The target was a DUF2285 domain-containing protein from Pseudomonadota.

Target sequence: MLRPRLDAPIADEPPNSDQLTDYDEVHVIHYVILLDAERDRVAWEDVAREALLIDPDREPARARRAYETHLARARWMANSGWQQMLRAGGVNDLRRHAPD

Starting nanobody, numbered sequentially along its chain: QVQLQESGGGLVQAGDSLRLSCAASGRTLFSLVDGWFRQAPGKEREFVAGIFYNGVSTHYADFVKGRFTISRDNVKNTVYLQMNSLKPEDTAVYYCAALTLDRVDGGLELQTYWGQGTQVTVSS

Computed backbone of the complex, before any changes:
Amino acid sequence: MLRPRLDAPIADEPPNSDQLTDYDEVHVIHYVILLDAERDRVAWEDVAREALLIDPDREPARARRAYETHLARARWMANSGWQQMLRAGGVNDLRRHAPD
Amino acid sequence: QVQLQESGGGLVQAGDSLRLSCAASGRTLFSLVDGWFRQAPGKEREFVAGIFYNGVSTHYADFVKGRFTISRDNVKNTVYLQMNSLKPEDTAVYYCAALTLDRVDGGLELQTYWGQGTQVTVSS
């Protein structure tokens, strides 16, 4: 599994796939922040500014698009994608830590 | 370092229930996914149940067929597996696993931790 990084480059749109992607593994922390912010009803502008690092006052259309697409991907992670992480972690971590 | 310890296993008869617990210690970091796996003699370890950090997204292996329920208590840092209507084919060592975000040398890393396992034996 790729290392999550809060400072990783954030695309305007995450990859749209039914499979876990490298982008997802690197940005899992961003997805958690988006999901928690949605639960806590944090304004999308604050999420875009603080989590996605896109200023909604300077780039409102870009910030809104990035927020919507990343939140949609985070919801996919919560509904089905996370299962792929557990399987990968159980098998792939063993191979990464003790490769043959 | 996170350490996982399973408890609640034992010898029971077919049709009985057991509740397994998985307590995490040393954990100062976030657990993204928790799960239960099992390994019967002569078989590979297989997935039983998983739960996402939100506490509501769950997934079960097909053989569970509604008999088991995974849950998490975030205050106690404990994951449970309620096993009802146990069958002899459920006999196995049950392991809990956690996929966590750990602080490692100036960054975060996803790490998998395993418990040592607890024996569940279901007699016919």
């Amino acid at each position: 599994m790729l290392r999550p990084r809060l400072d990783a480059p954030i695309a305007d749109e995450p990859p749209n796939s039914d499979q876990l992607t490298d982008y997802d593994e690197v940005h899992v922390i961003h997805y958690v922040i988006l999901l928690d912010a949605e639960r806590d009803r944090v304004a999308w502008e604050d999420v875009a500014r603080e989590a996605l690092l896109i200023d909604p006052d300077r780039e409102p259309a870009r910030a809104r698009r990035a927020y919507e697409t990343h939140l949609a991907r985070a919801r996919w992670m919560a509904n089905s994608g996370w299962q792929q992480m557990l399987r990968a972690g159980g098998v792939n971590d063993l191979r990464r830590h003790a490769p043959d | 370092q996170v350490q996982l310890q399973e408890s609640g296993g034992g010898l029971v008869q077919a049709g009985d229930s057991l509740r397994l617990s998985c307590a995490a210690s040393g954990r100062t970091l976030f657990s993204l996914v928790d799960g239960w796996f099992r390994q019967a003699p002569g078989k590979e370890r297989e997935f039983v149940a998983g739960i996402f950090y939100n506490g509501v997204s769950t997934h079960y292996a097909d053989f569970v067929k509604g008999r088991f329920t995974i849950s998490r208590d975030n205050v106690k840092n404990t994951v449970y597996l309620q096993m009802n209507s146990l069958k002899p084919e459920d006999t196995a060592v049950y392991y809990c696993a956690a996929l966590t975000l750990d602080r490692v040398d100036g960054g975060l890393e996803l790490q998998t931790y395993w418990g040592q396992g607890t024996q569940v034996t279901v007699s016919s």

All structures and binding changes described here were predicted by computer rather than measured in the laboratory.

## Trial 1: Gly50Ser

Gly50, in the binder's CDR2, only grazed the target's Trp82 and Leu86. With Gly50Ser in place, the binder was predicted to underperform the parent (the best design so far, which stayed in use until bettered). Serine made only glancing contacts, and the binder shifted, pulling its Tyr53 off the target's Val32 and Leu35. There may have been little room for a side chain here.

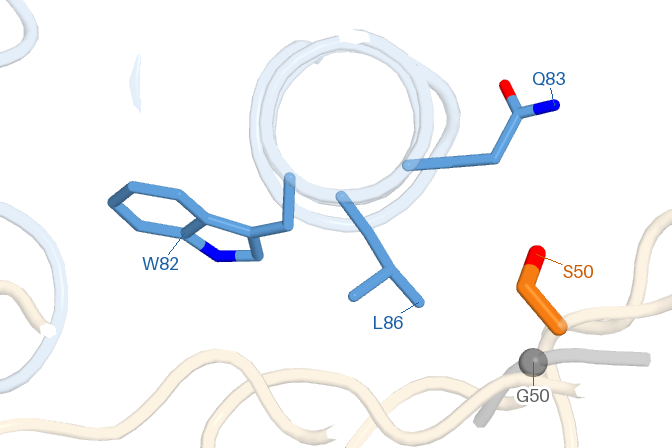
Gly50Ser beside the target's Trp82, Gln83 and Leu86, with the old residue gray, the new one orange and target residues blue. Only one of the repeated predictions is pictured each time, with dashes for its possible hydrogen bonds; some don't hold up in repeat predictions, and the text doesn't count them.

## Trial 2: Phe52Tyr

The binder's Phe52, in CDR2, packed against the target's helical Met77, Ala78 and Trp82. The Phe52Tyr variant was predicted to bind far less strongly. No reliable pose emerged, but the added hydroxyl may have been hard to fit against this nonpolar patch.

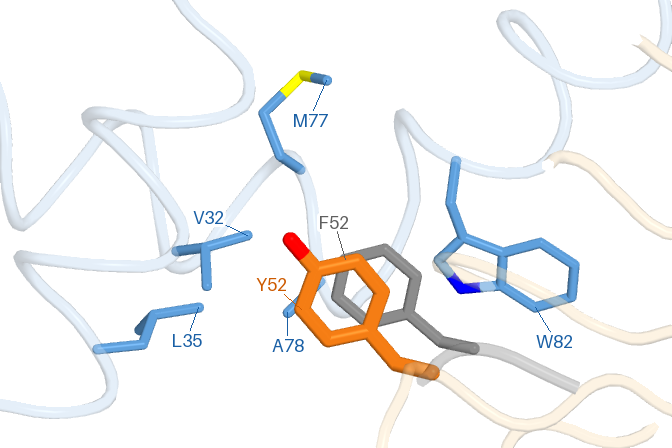
Phe52Tyr with the target's Met77, Ala78 and Trp82.

## Trial 3: Ile51Thr

Ile51, also in CDR2, just brushed the target's Trp82. Predicted binding deteriorated after Ile51Thr. Threonine made no lasting target contact, though so small a loss hardly explained the result.

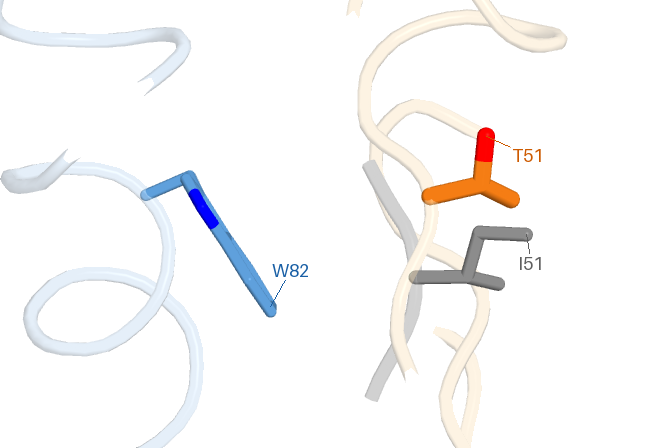
Ile51Thr near the target's Trp82.

## Trial 4: Leu32Met

The binder's Leu32, in CDR1, rested on the target's Val28 and Met85. With Leu32Met installed, the design was expected to be a far inferior binder. The complex could not be modelled confidently. Leucine's compact branch perhaps fitted this spot better than a longer, more flexible chain.

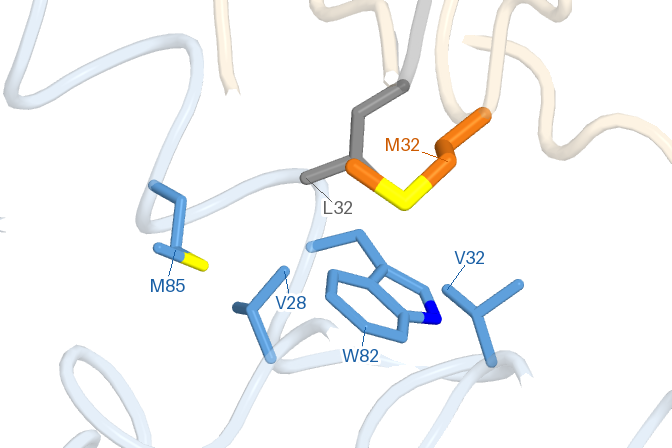
Leu32Met with the target's Val28 and Met85.

## Trial 5: His59Tyr

His59, in CDR2, lay against the target's Trp82 and Gln83 and hydrogen-bonded to the latter. With His59Tyr in place, the binder fell far below the parent in the prediction. Its placement became uncertain, possibly because the longer tyrosine could not fit where histidine had.

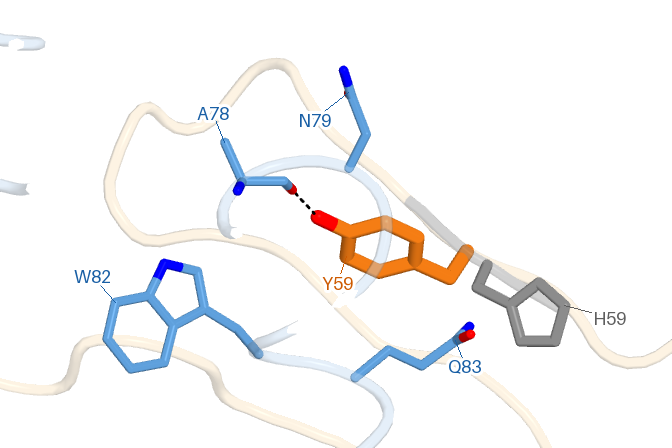
His59Tyr with the target's Trp82 and Gln83.

## Trial 6: Phe52Asn and Tyr53Trp

The binder's Phe52 covered the target's Met77, Ala78 and Trp82, while its neighbor Tyr53 packed on the target's Val32 and Leu35 and hydrogen-bonded to Asp36. The variant carrying Phe52Asn and Tyr53Trp was predicted to bind about as strongly as the parent, which was retained. In a shifted pose, Asn52 hydrogen-bonded to the target's Ala78 backbone and Trp53 moved onto its Trp82. One ring may have stood in for the other.

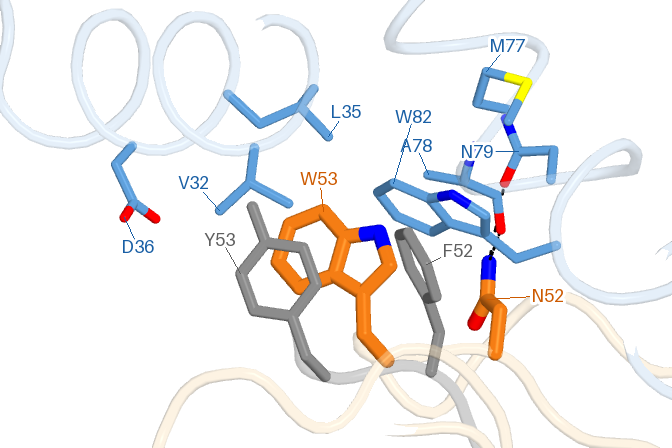
Phe52Asn and Tyr53Trp with the target's Val32, Asp36, Ala78 and Trp82.

## Trial 7: Leu108Phe

Leu108, in CDR3, packed against the target's Ile29. Predicted binding improved after Leu108Phe, and this variant became the parent. Phenylalanine kept Ile29, reached the target's Leu6 and formed a backbone-to-backbone hydrogen bond with its Pro4. The larger ring probably bridged the helix and the N-terminal loop, outweighing a lost contact between the binder's Tyr53 and the target's Leu35.

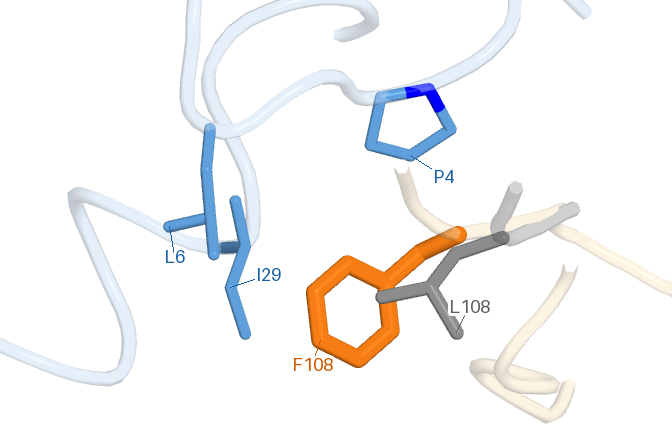
Leu108Phe with the target's Pro4, Leu6 and Ile29.

## Trial 8: Phe52Met

In the new parent, Phe52 touched the target's Leu35, Met77, Ala78 and Trp82. With Phe52Met installed, the design was expected to be an inferior binder. Methionine held only Ala78 and Trp82, and the pose shifted. A flexible chain apparently covered this patch less well than a flat ring.

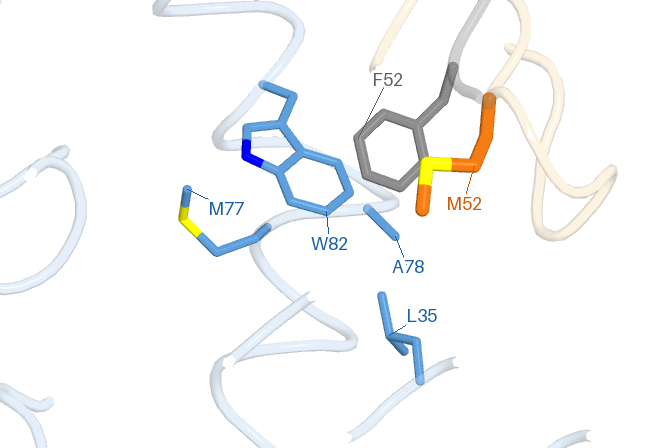
Phe52Met with the target's Leu35, Met77, Ala78 and Trp82.

## Trial 9: Tyr53Trp

The binder's Tyr53 packed on the target's Val32 and hydrogen-bonded to its Asp36. With Tyr53Trp alone in place, the binder was predicted to underperform the parent by a wide margin. No dependable pose was found. Tryptophan may have been tolerated in trial 6 because the smaller Asn52 left it room, although the parent also differed.

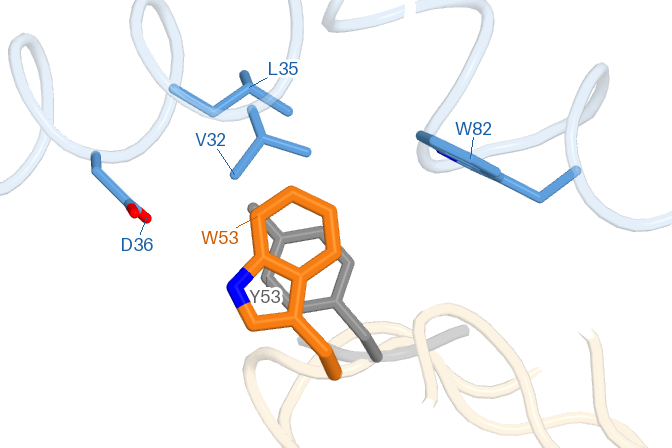
Tyr53Trp with the target's Val32, Leu35 and Asp36.

## Trial 10: Gln111Phe

Gln111, in CDR3, hydrogen-bonded to the target's His97. The Gln111Phe variant was predicted to bind much less strongly. Phenylalanine found no stable partner, and the binder moved, losing CDR1 contacts with the target's Val28, Val32 and Met85. The polar link may have helped hold the binder's orientation.

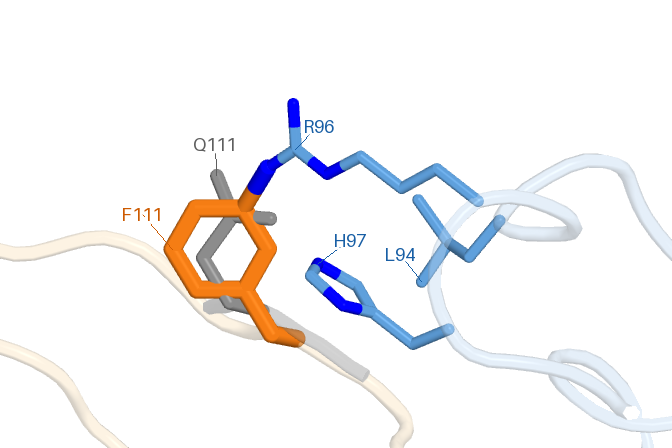
Gln111Phe near the target's Arg96 and His97.

## Trial 11: Ser57Ala

Ser57, in CDR2, hydrogen-bonded to the target's Ala78 backbone and leaned on its Trp82. Modelled binding deteriorated sharply after Ser57Ala. Alanine touched the target's Asn79 instead, and the displaced binder lost packing on Met85 and Leu86. The serine hydroxyl had probably helped pin the loop to the helix.

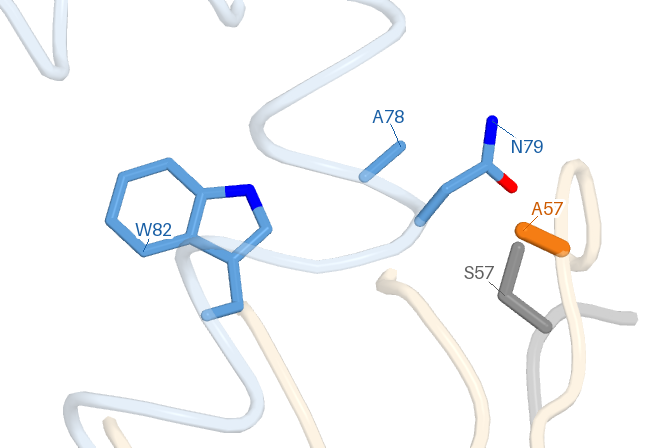
Ser57Ala with the target's Ala78, Asn79 and Trp82.

## Trial 12: Ile51Thr

Ile51 still only skimmed the target's Trp82 in the parent carrying Phe108. With Ile51Thr installed on this background, the design was expected to be a much poorer binder. Threonine skimmed Trp82 too, so contacts offered no explanation. Isoleucine here commonly packs into the nanobody's own fold, and it may have supported CDR2 from within.

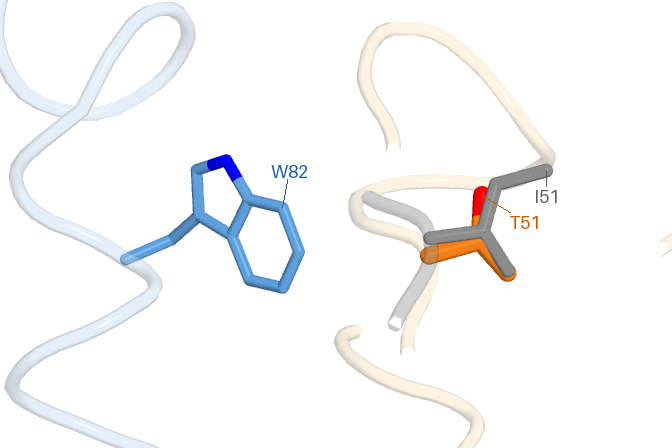
Ile51Thr beside the target's Trp82.

## Trial 13: Glu109Trp

Glu109, in CDR3, lay loosely against the target's Arg3, Pro4 and Arg96. With Glu109Trp in place, the binder was predicted to underperform the parent. Tryptophan made no persistent contact, so the mutation probably gave up a mild attraction to the arginines and gained nothing.

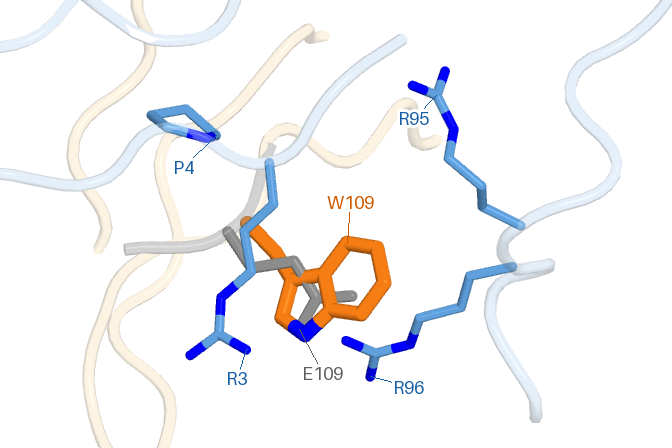
Glu109Trp near the target's Arg3, Pro4 and Arg96.

## Trial 14: Leu99Val and Thr112Arg

In CDR3, Leu99 packed on the target's Met85, and Thr112 touched and hydrogen-bonded to its Asp93. The variant with Leu99Val and Thr112Arg was predicted to bind more strongly and became the parent. Valine kept Met85. Arginine formed a salt bridge with the target's Asp93, hydrogen-bonded to its Leu86 backbone and packed on its Leu94, though it also approached the like-charged Arg95. Elsewhere, the binder's His59 lost its hydrogen bond to the target's Gln83. Arginine's reach and charge plausibly helped, but neither mutation was tested alone.

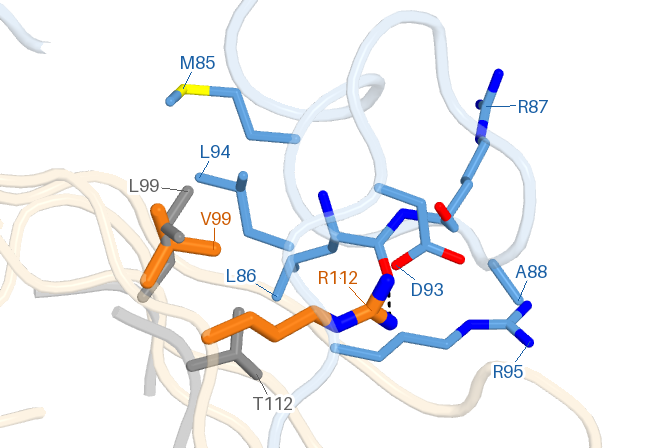
Leu99Val and Thr112Arg with the target's Met85, Leu86, Asp93, Leu94 and Arg95.

## Trial 15: Phe52Trp and Arg112Asn

The binder's Phe52 sat on the target's Leu35, Met77, Ala78 and Trp82, and its Arg112 engaged the target's Leu86, Asp93 and Leu94. Predicted binding deteriorated greatly after Phe52Trp and Arg112Asn. Tryptophan lost Leu35, while the short, neutral asparagine made only faint contacts and no salt bridge. Either change, or both, could have been responsible.

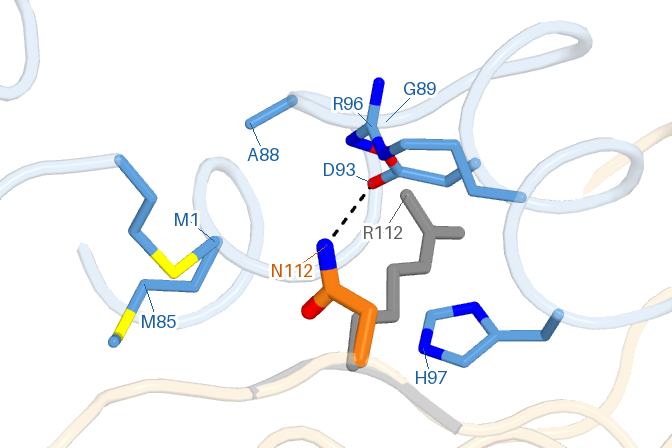
Arg112Asn with the target's Met1, Met85, Asp93 and His97.

## Trial 16: Tyr53Phe and Tyr113Ser

The binder's Tyr53 met the target's Val32 and Asp36, whereas Tyr113, in CDR3, had no regular target contact. With Tyr53Phe and Tyr113Ser installed, the design was expected to be an inferior binder. Phe53 packed on the target's Val32 and Leu35 but could not hydrogen-bond to Asp36. Ser113 also stayed clear of the target, yet the binder's nearby Leu110 lost the target's Glu25 and Met85. The missing hydrogen bond or a reshaped CDR3 might have explained the decline.

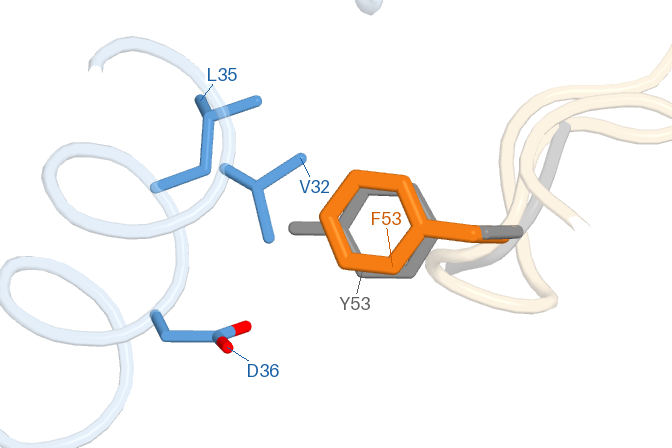
Tyr53Phe with the target's Val32, Leu35 and Asp36.

## Trial 17: Leu101Ile

Leu101, in CDR3, packed against the target's Pro4 and Ile29. With Leu101Ile in place, the binder was predicted to outperform the parent, and the mutation was kept. Isoleucine held only Ile29, but the binder's Phe108 now packed on the target's Pro4, and its Arg112 on Met1. Moving the branch closer to the backbone may have let CDR3 settle against the target's N-terminus.

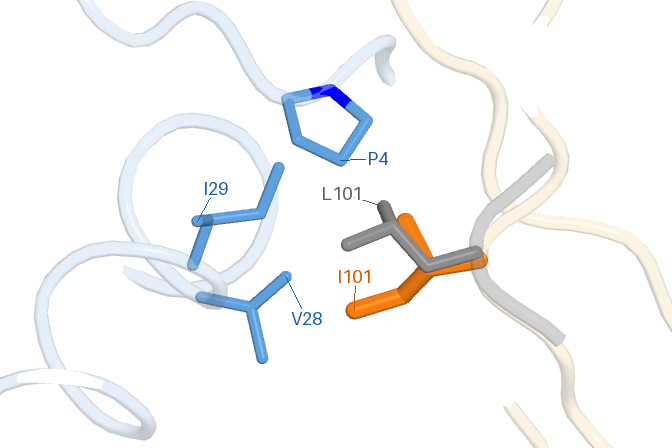
Leu101Ile with the target's Pro4, Val28 and Ile29.

## The final design and the target's preferences

The best design carried Leu99Val, Leu101Ile, Leu108Phe and Thr112Arg, all in CDR3. It had a confidently modelled interface and was predicted to bind far better than the starting nanobody.

Final sequence: QVQLQESGGGLVQAGDSLRLSCAASGRTLFSLVDGWFRQAPGKEREFVAGIFYNGVSTHYADFVKGRFTISRDNVKNTVYLQMNSLKPEDTAVYYCAAVTIDRVDGGFELQRYWGQGTQVTVSS

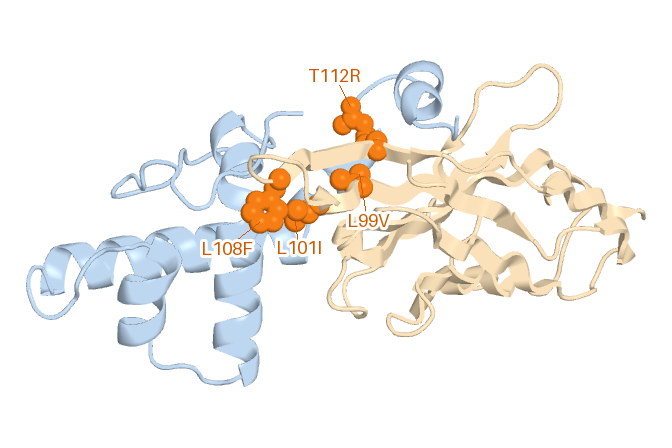
The final complex, with the target pale blue, the binder pale orange and the side chains that differ from the start as orange spheres.

The predictions favored nonpolar coverage of the target's helices. The binder's Phe30, Leu32 and Val33 covered the target's Val28, Val32, Trp82, Met85 and Leu86. In CDR2, the preferred set was Phe52 against the target's Leu35, Met77, Ala78 and Trp82, His59 against its Trp82 and Gln83, and the hydroxyls of Tyr53 and Ser57 for its Asp36 and Ala78 backbone.

In CDR3, they favored branched Val99 and Ile101 and aromatic Phe108, which together with Leu110 covered the target's N-terminal loop, Ile29 and Met85. Arg112 belonged to the favored set, although in the final model it packed on the target's Met1 and the salt bridge was not evident.

The predictions argued against enlarging the binder's Gly50, making Ile51 polar, or replacing polar Gln111 or Glu109 with bulky rings. They also disfavored seemingly conservative swaps such as Leu32Met, Phe52Tyr and Ser57Ala, where exact shape or a single hydroxyl appeared to matter.